# Two Helices on a Ferredoxin: A Walk Along the Interface

The target is a 2Fe-2S ferredoxin from Alphaproteobacteria, a small protein of the family that carries electrons by means of an iron-sulfur cluster. The chain modelled here may be one domain of a longer protein.

Target sequence: MPKIAITNLAGDTRTIDAETGLSLMENIRNNDFDDLQALCGGCCSCCTCHVYVDTDWYGKLPTPQDDESDLVEDSEHFRDGESRLSCQIEVTDGMTGLHVTIAPEV

The binder is a minibinder of 63 residues, and its first version is the first running best.

Starting design: NLKQIMYKIQAILWHYLFDEYLRLEAKTGASKRERRRRARERTNAIVEPIHKRMLEIIREIEQ

The site centers on a long loop of the target, from D32 to T48. Its first part mixes acids (D32, D34) with L36, Q37 and L39, and its second part is rich in cysteines (C40, C43, C46, C47). Beside the loop lie two short helical patches, R29 and N30 on one side and D70, L71 and D74 on the other, along with the chain's end at E105 and V106. The binder lays two helices over this surface. W14 on helix 1 sits on L39, C40, S45 and C46, while helix 2 runs from R33, near D70 and D74, to R59, near D34.

Everything below is computed, not measured: the structures are models, and each verdict comes from a prediction model's score of the interface rather than from a binding experiment.

## The cysteine loop and the acidic helix

The first mutant carried R40W. In the running best, the binder's R40 lay against C46 and L71 of the target and formed a salt bridge with D74. The edit is predicted to destabilize the complex. W40 covered more surface, reaching C46, C47, L71 and V106, and the neighboring R33 picked up salt bridges with D70 and E73. The likely cost was the positive charge at position 40, which suits a patch this acidic. R40 stayed.

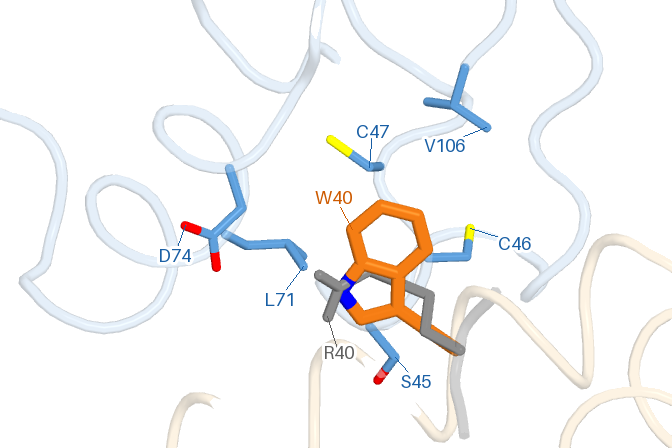
Close-up of R40W, with the old side chain in gray, the new one in orange and the target's S45, C46, C47, L71, D74 and V106 in blue. Throughout, dashed lines are the polar contacts of just the one model drawn; some don't hold up in repeat predictions, and the text doesn't count them.

The next mutant combined R33H and R59K, at opposite ends of helix 2. R33 had hydrogen-bonded to the backbone of D70 and paired with D74, and R59 had a salt bridge with D34. Together the edits are expected to make little difference, and neither was kept. H33 held only a hydrogen bond to D74, K59 kept the bridge to D34, and E48 no longer lay against Q37. The two were changed at once, so their separate effects can't be read from this result.

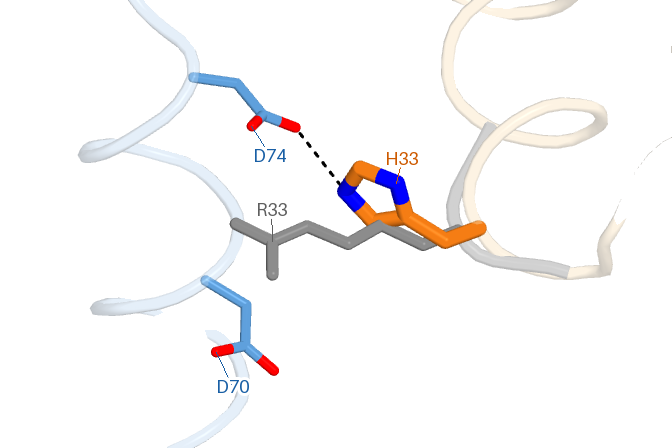
Close-up of R33H, showing the target's D70 and D74.

## Position 11, facing G41

A11 sits on helix 1, where its small side chain just grazed L39, C40 and G41. The edit was A11L. Predicted affinity decreases, and the alanine was retained. L11 still only grazed C40 and G41, so the larger side chain brought no firm contact of its own, although R40 now touched S45. Greasy bulk that finds no partner is a plausible reason.

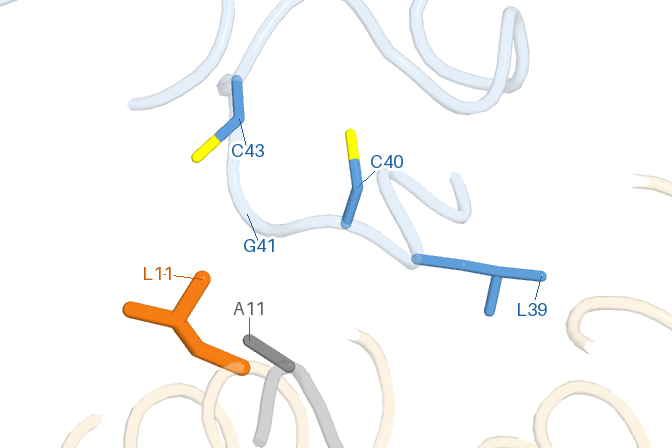
Close-up of A11L, showing the target's L39, C40, G41 and C43.

The same alanine was then replaced by a long, charged residue, A11R. This mutant is predicted to bind about as well as the running best, which was left unchanged. R11 rested against G41. Since arginine is also much larger than alanine, size alone can't explain the leucine result; perhaps a charged side chain is easier to leave partly in water.

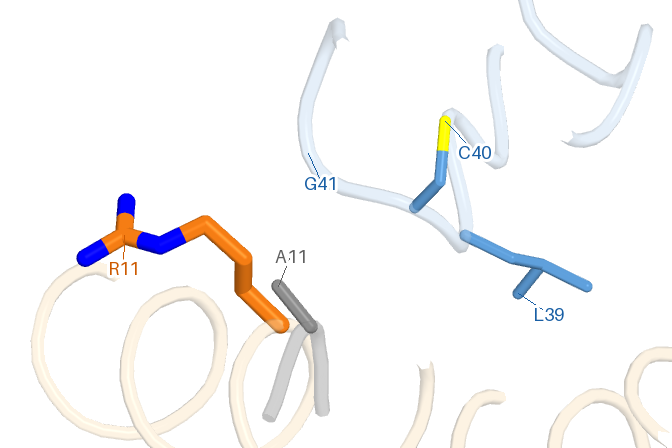
Close-up of A11R, showing the target's L39, C40 and G41.

## The loop from D32 to L39, and the chain's end

H51, on helix 2, lay over Q37 and L39. H51F swapped one aromatic ring for another. The prediction barely moved, and H51 remained. F51 covered the same two residues, and Q10 gained a hydrogen bond to the backbone of A38. Similar shape and similar contacts probably account for the similar result.

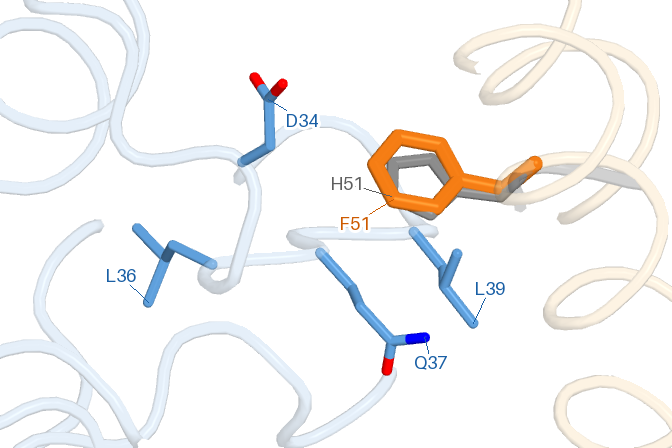
Close-up of H51F, showing the target's D34, L36, Q37 and L39.

Near the start of helix 1, K3 formed salt bridges with D32 and D34. K3I removed that charge. Even so, the complex is expected to be about as stable as before, and K3 was kept. I3 had no lasting contact with the target, but R59 formed a new salt bridge with D32, which may have made up for the loss.

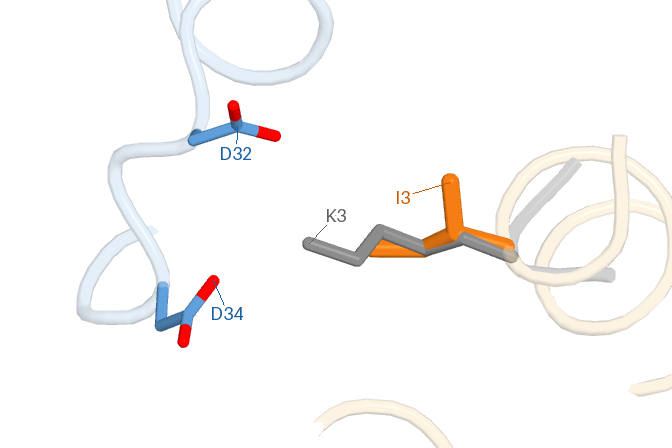
Close-up of K3I, showing the target's D32 and D34.

E48, in the middle of helix 2, hydrogen-bonded to Q37 and lay against it. The edit E48Q kept the side chain's length but removed its negative charge. It is predicted to stabilize the complex, and Q48 was carried forward into a new running best. Q48 held on to Q37 and also reached V106. E105 is close by, so relief from repulsion between like charges is a reasonable inference.

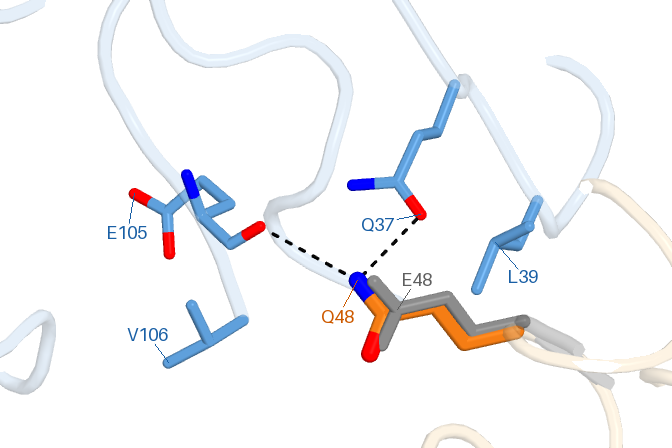
Close-up of E48Q, showing the target's Q37, L39, E105 and V106.

With Q48 in place, Q48L tested a greasy side chain of similar size at the same position. The outcome is expected to be no different, and Q48 stayed. L48 gave up the hydrogen bond to Q37 and the contact with V106, but lay on both Q37 and L39. Like glutamine, leucine is uncharged, which fits the idea that the absence of a negative charge matters here.

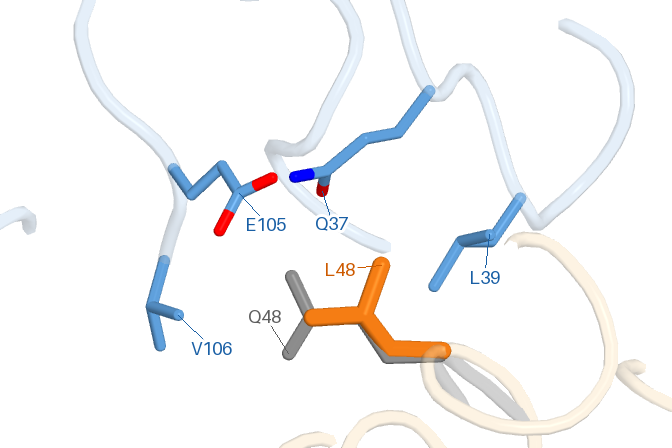
Close-up of Q48L, showing the target's Q37, L39, E105 and V106.

## R29 and the far ends of the acidic patches

The next mutant paired Y7E with R59K. Y7 had lain against the target's R29, and R59 had bridged to D34. Predicted binding is essentially unchanged, and neither edit was adopted. E7 added a salt bridge with R29, as opposite charges would suggest. Q10 gained a hydrogen bond to the backbone of L39, and R33 a salt bridge with D70. Against that, K59 only grazed D34 and H15 lost its packing on C40. These gains and losses may offset each other, but the pair can't be separated.

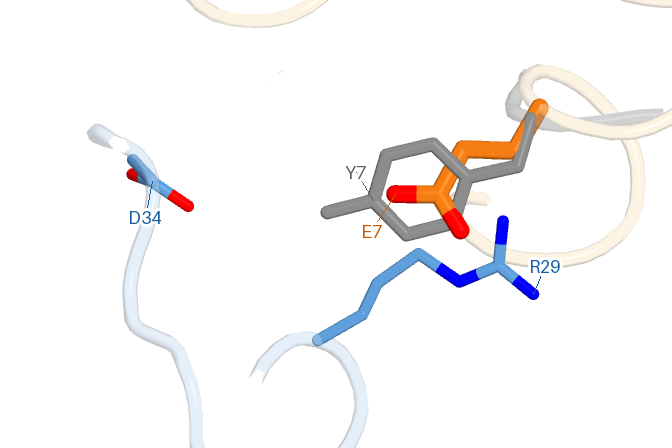
Close-up of Y7E, showing the target's R29 and D34.

Position 40 came up again with R40Y. In the current running best, R40 touched C46 and L71, and its bridge to D74 was no longer present. The edit is predicted to bind worse, so the arginine was retained. Y40 added C47 to its contacts, R33 bridged to D70, and R37 lay against D74. As with tryptophan, more contact did not help; a positive charge near these acids may be worth more than a ring, even without a direct bridge.

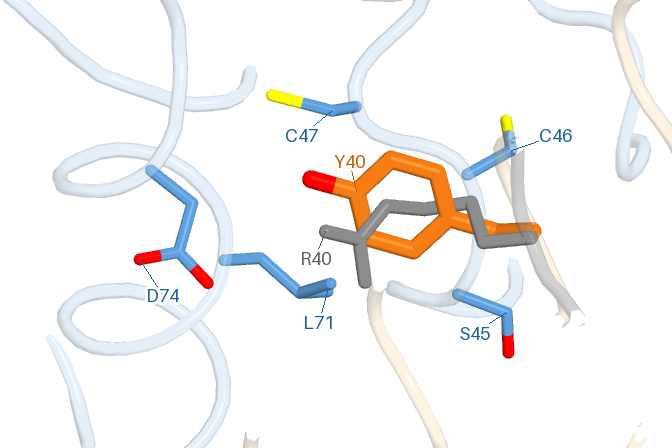
Close-up of R40Y, showing the target's S45, C46, C47, L71 and D74.

## Helix 2 over D34

H51, still lying over Q37 and L39, was next changed by H51R. Predicted affinity increases by a large margin, and R51 joined Q48 in the new running best. R51 made hydrogen bonds to the backbone of D34 and L36 while still touching Q37. Around it, Y7 bonded to the backbone of R29, Q10 to that of A38, and Q48 reached L39. A long, positively charged side chain suits a loop with acids and exposed backbone, whereas phenylalanine offered neither charge nor hydrogen bonds.

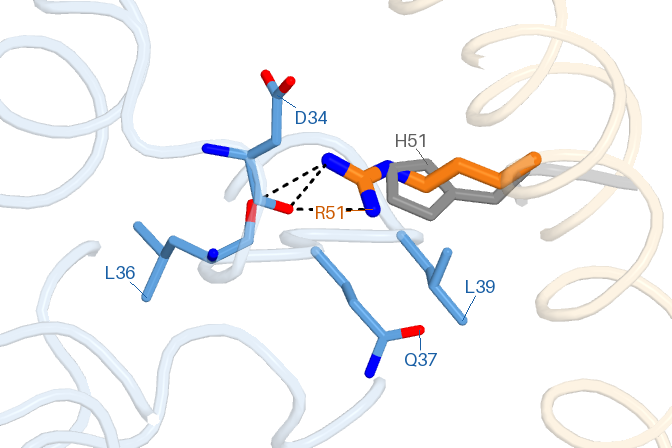
Close-up of H51R, showing the target's D34, L36, Q37 and L39.

R59, near the end of helix 2, had its salt bridge with D34. R59H is predicted to leave binding much as it was, and R59 stayed. H59 merely grazed D34, so the lost bridge seems to have been worth little.

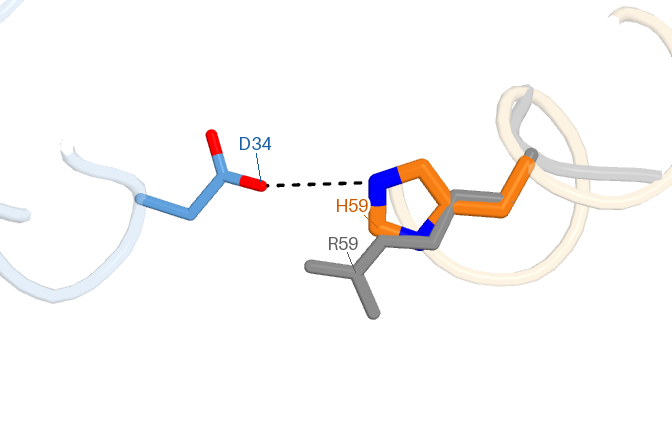
Close-up of R59H, showing the target's D34.

R59K then tried the other common basic residue there, this time alone. Again the model sees no real change, and the arginine was kept. K59 also just grazed D34, which supports the same reading: this position tolerates variation.

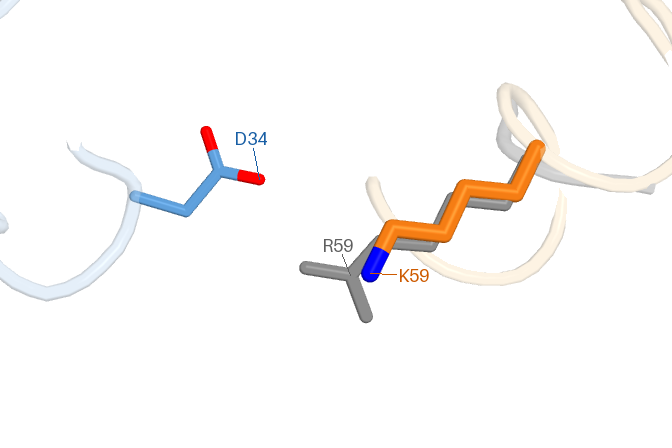
Close-up of R59K, showing the target's D34.

One helical turn before R59, L55 lay against D34. The edit was L55Y. It is expected to hurt badly, and L55 was retained. Y55 still touched D34, but V47 lost its contact with L39. Tyrosine's extra bulk may have disturbed the fit of the helix, though the contacts alone hardly account for so large a drop.

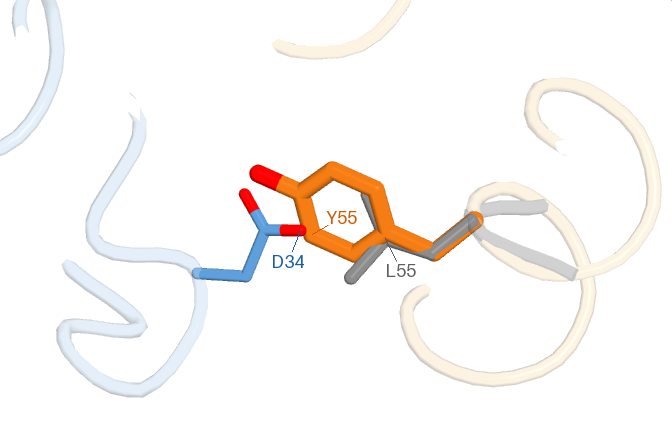
Close-up of L55Y, showing the target's D34.

## C46 and L71 revisited

R40Y was tested once more, now with R51 present. R40 again lay on C46 and L71. The edit is again predicted to destabilize the complex, and R40 held its place. Y40 reached C47 as before, while V47 let go of L39. The repeat suggests that the preference for arginine doesn't depend on which residue occupies position 51.

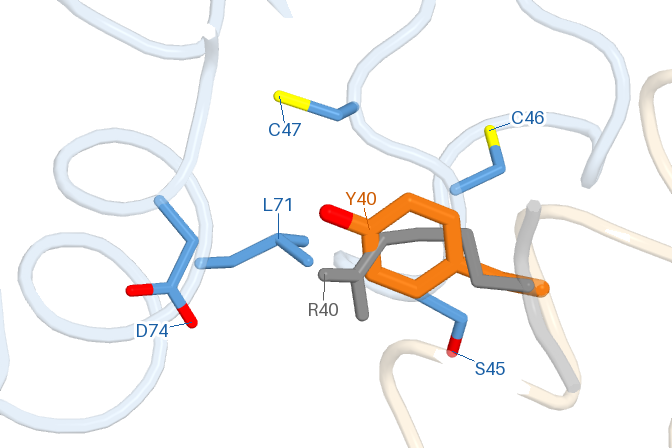
Close-up of R40Y in the later running best, showing the target's S45, C46, C47, L71 and D74.

## Away from the contact surface

The last mutant joined K8P on helix 1 with E41L on helix 2. Neither K8 nor E41 had any lasting contact with the target. The pair is predicted to bind better, and both edits were carried forward. P8 and L41 don't touch the target either, so the contacts don't explain the gain. An effect on the binder's own fold is possible, but which edit matters is unknown.

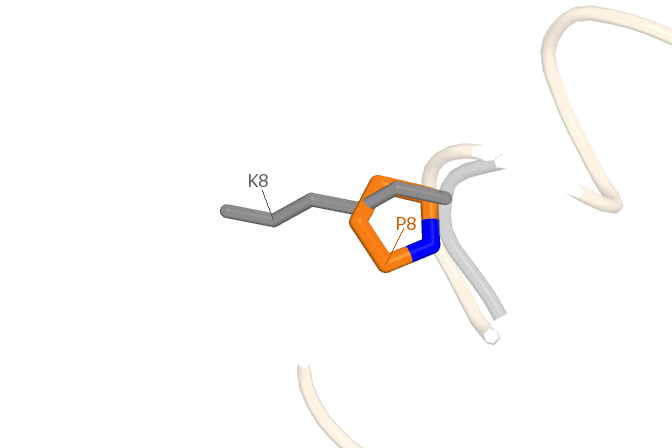
Close-up of K8P, with no target residue near enough to be drawn.

## The final design

The overall best is this last version, which carries K8P, E41L, E48Q and H51R. It is predicted to bind far better than the starting design, and the model is confident in its interface.

Final design: NLKQIMYPIQAILWHYLFDEYLRLEAKTGASKRERRRRARLRTNAIVQPIRKRMLEIIREIEQ

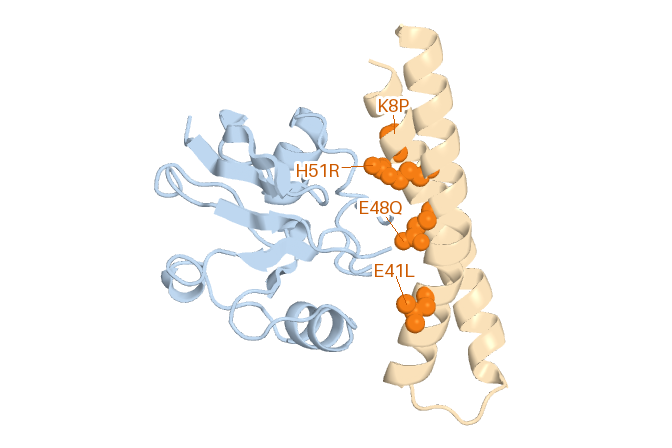
The whole final complex, with the target in pale blue, the binder in pale orange and the side chains that differ from the start as orange spheres.

## What this target wants from a binder

The predictions favor positive charge and hydrogen-bonding reach over the loop from D34 to Q37. Position 51 shows this most clearly: arginine far outdid histidine, and phenylalanine was no improvement on it. Position 40, beside C46, L71 and the acidic helix, also favors arginine, and both large aromatics tried there were predicted to be worse despite touching more of the target.

Position 48, over Q37 and near E105, favors an uncharged side chain; glutamine and leucine scored alike, and glutamate did less well. Position 55 wants leucine rather than tyrosine. At position 11, alanine or arginine is acceptable, but leucine is not favored.

Other positions look more forgiving. K3 could become isoleucine and R59 could become histidine or lysine with little predicted change, so a salt bridge at the edge of the site is not valuable by default. Y7 and R33 were changed only alongside R59K, so their tolerance is less certain. W14, H15, N44 and V47 make much of the contact with L39 and the cysteine loop, but they were never varied, so their importance is inferred from the model alone.

The things to avoid are a negative charge near E105, bulky rings at positions 40 and 55, and the assumption that more contact means stronger binding. Residues away from the target deserve attention too, since K8P and E41L helped as a pair in the predictions without touching it.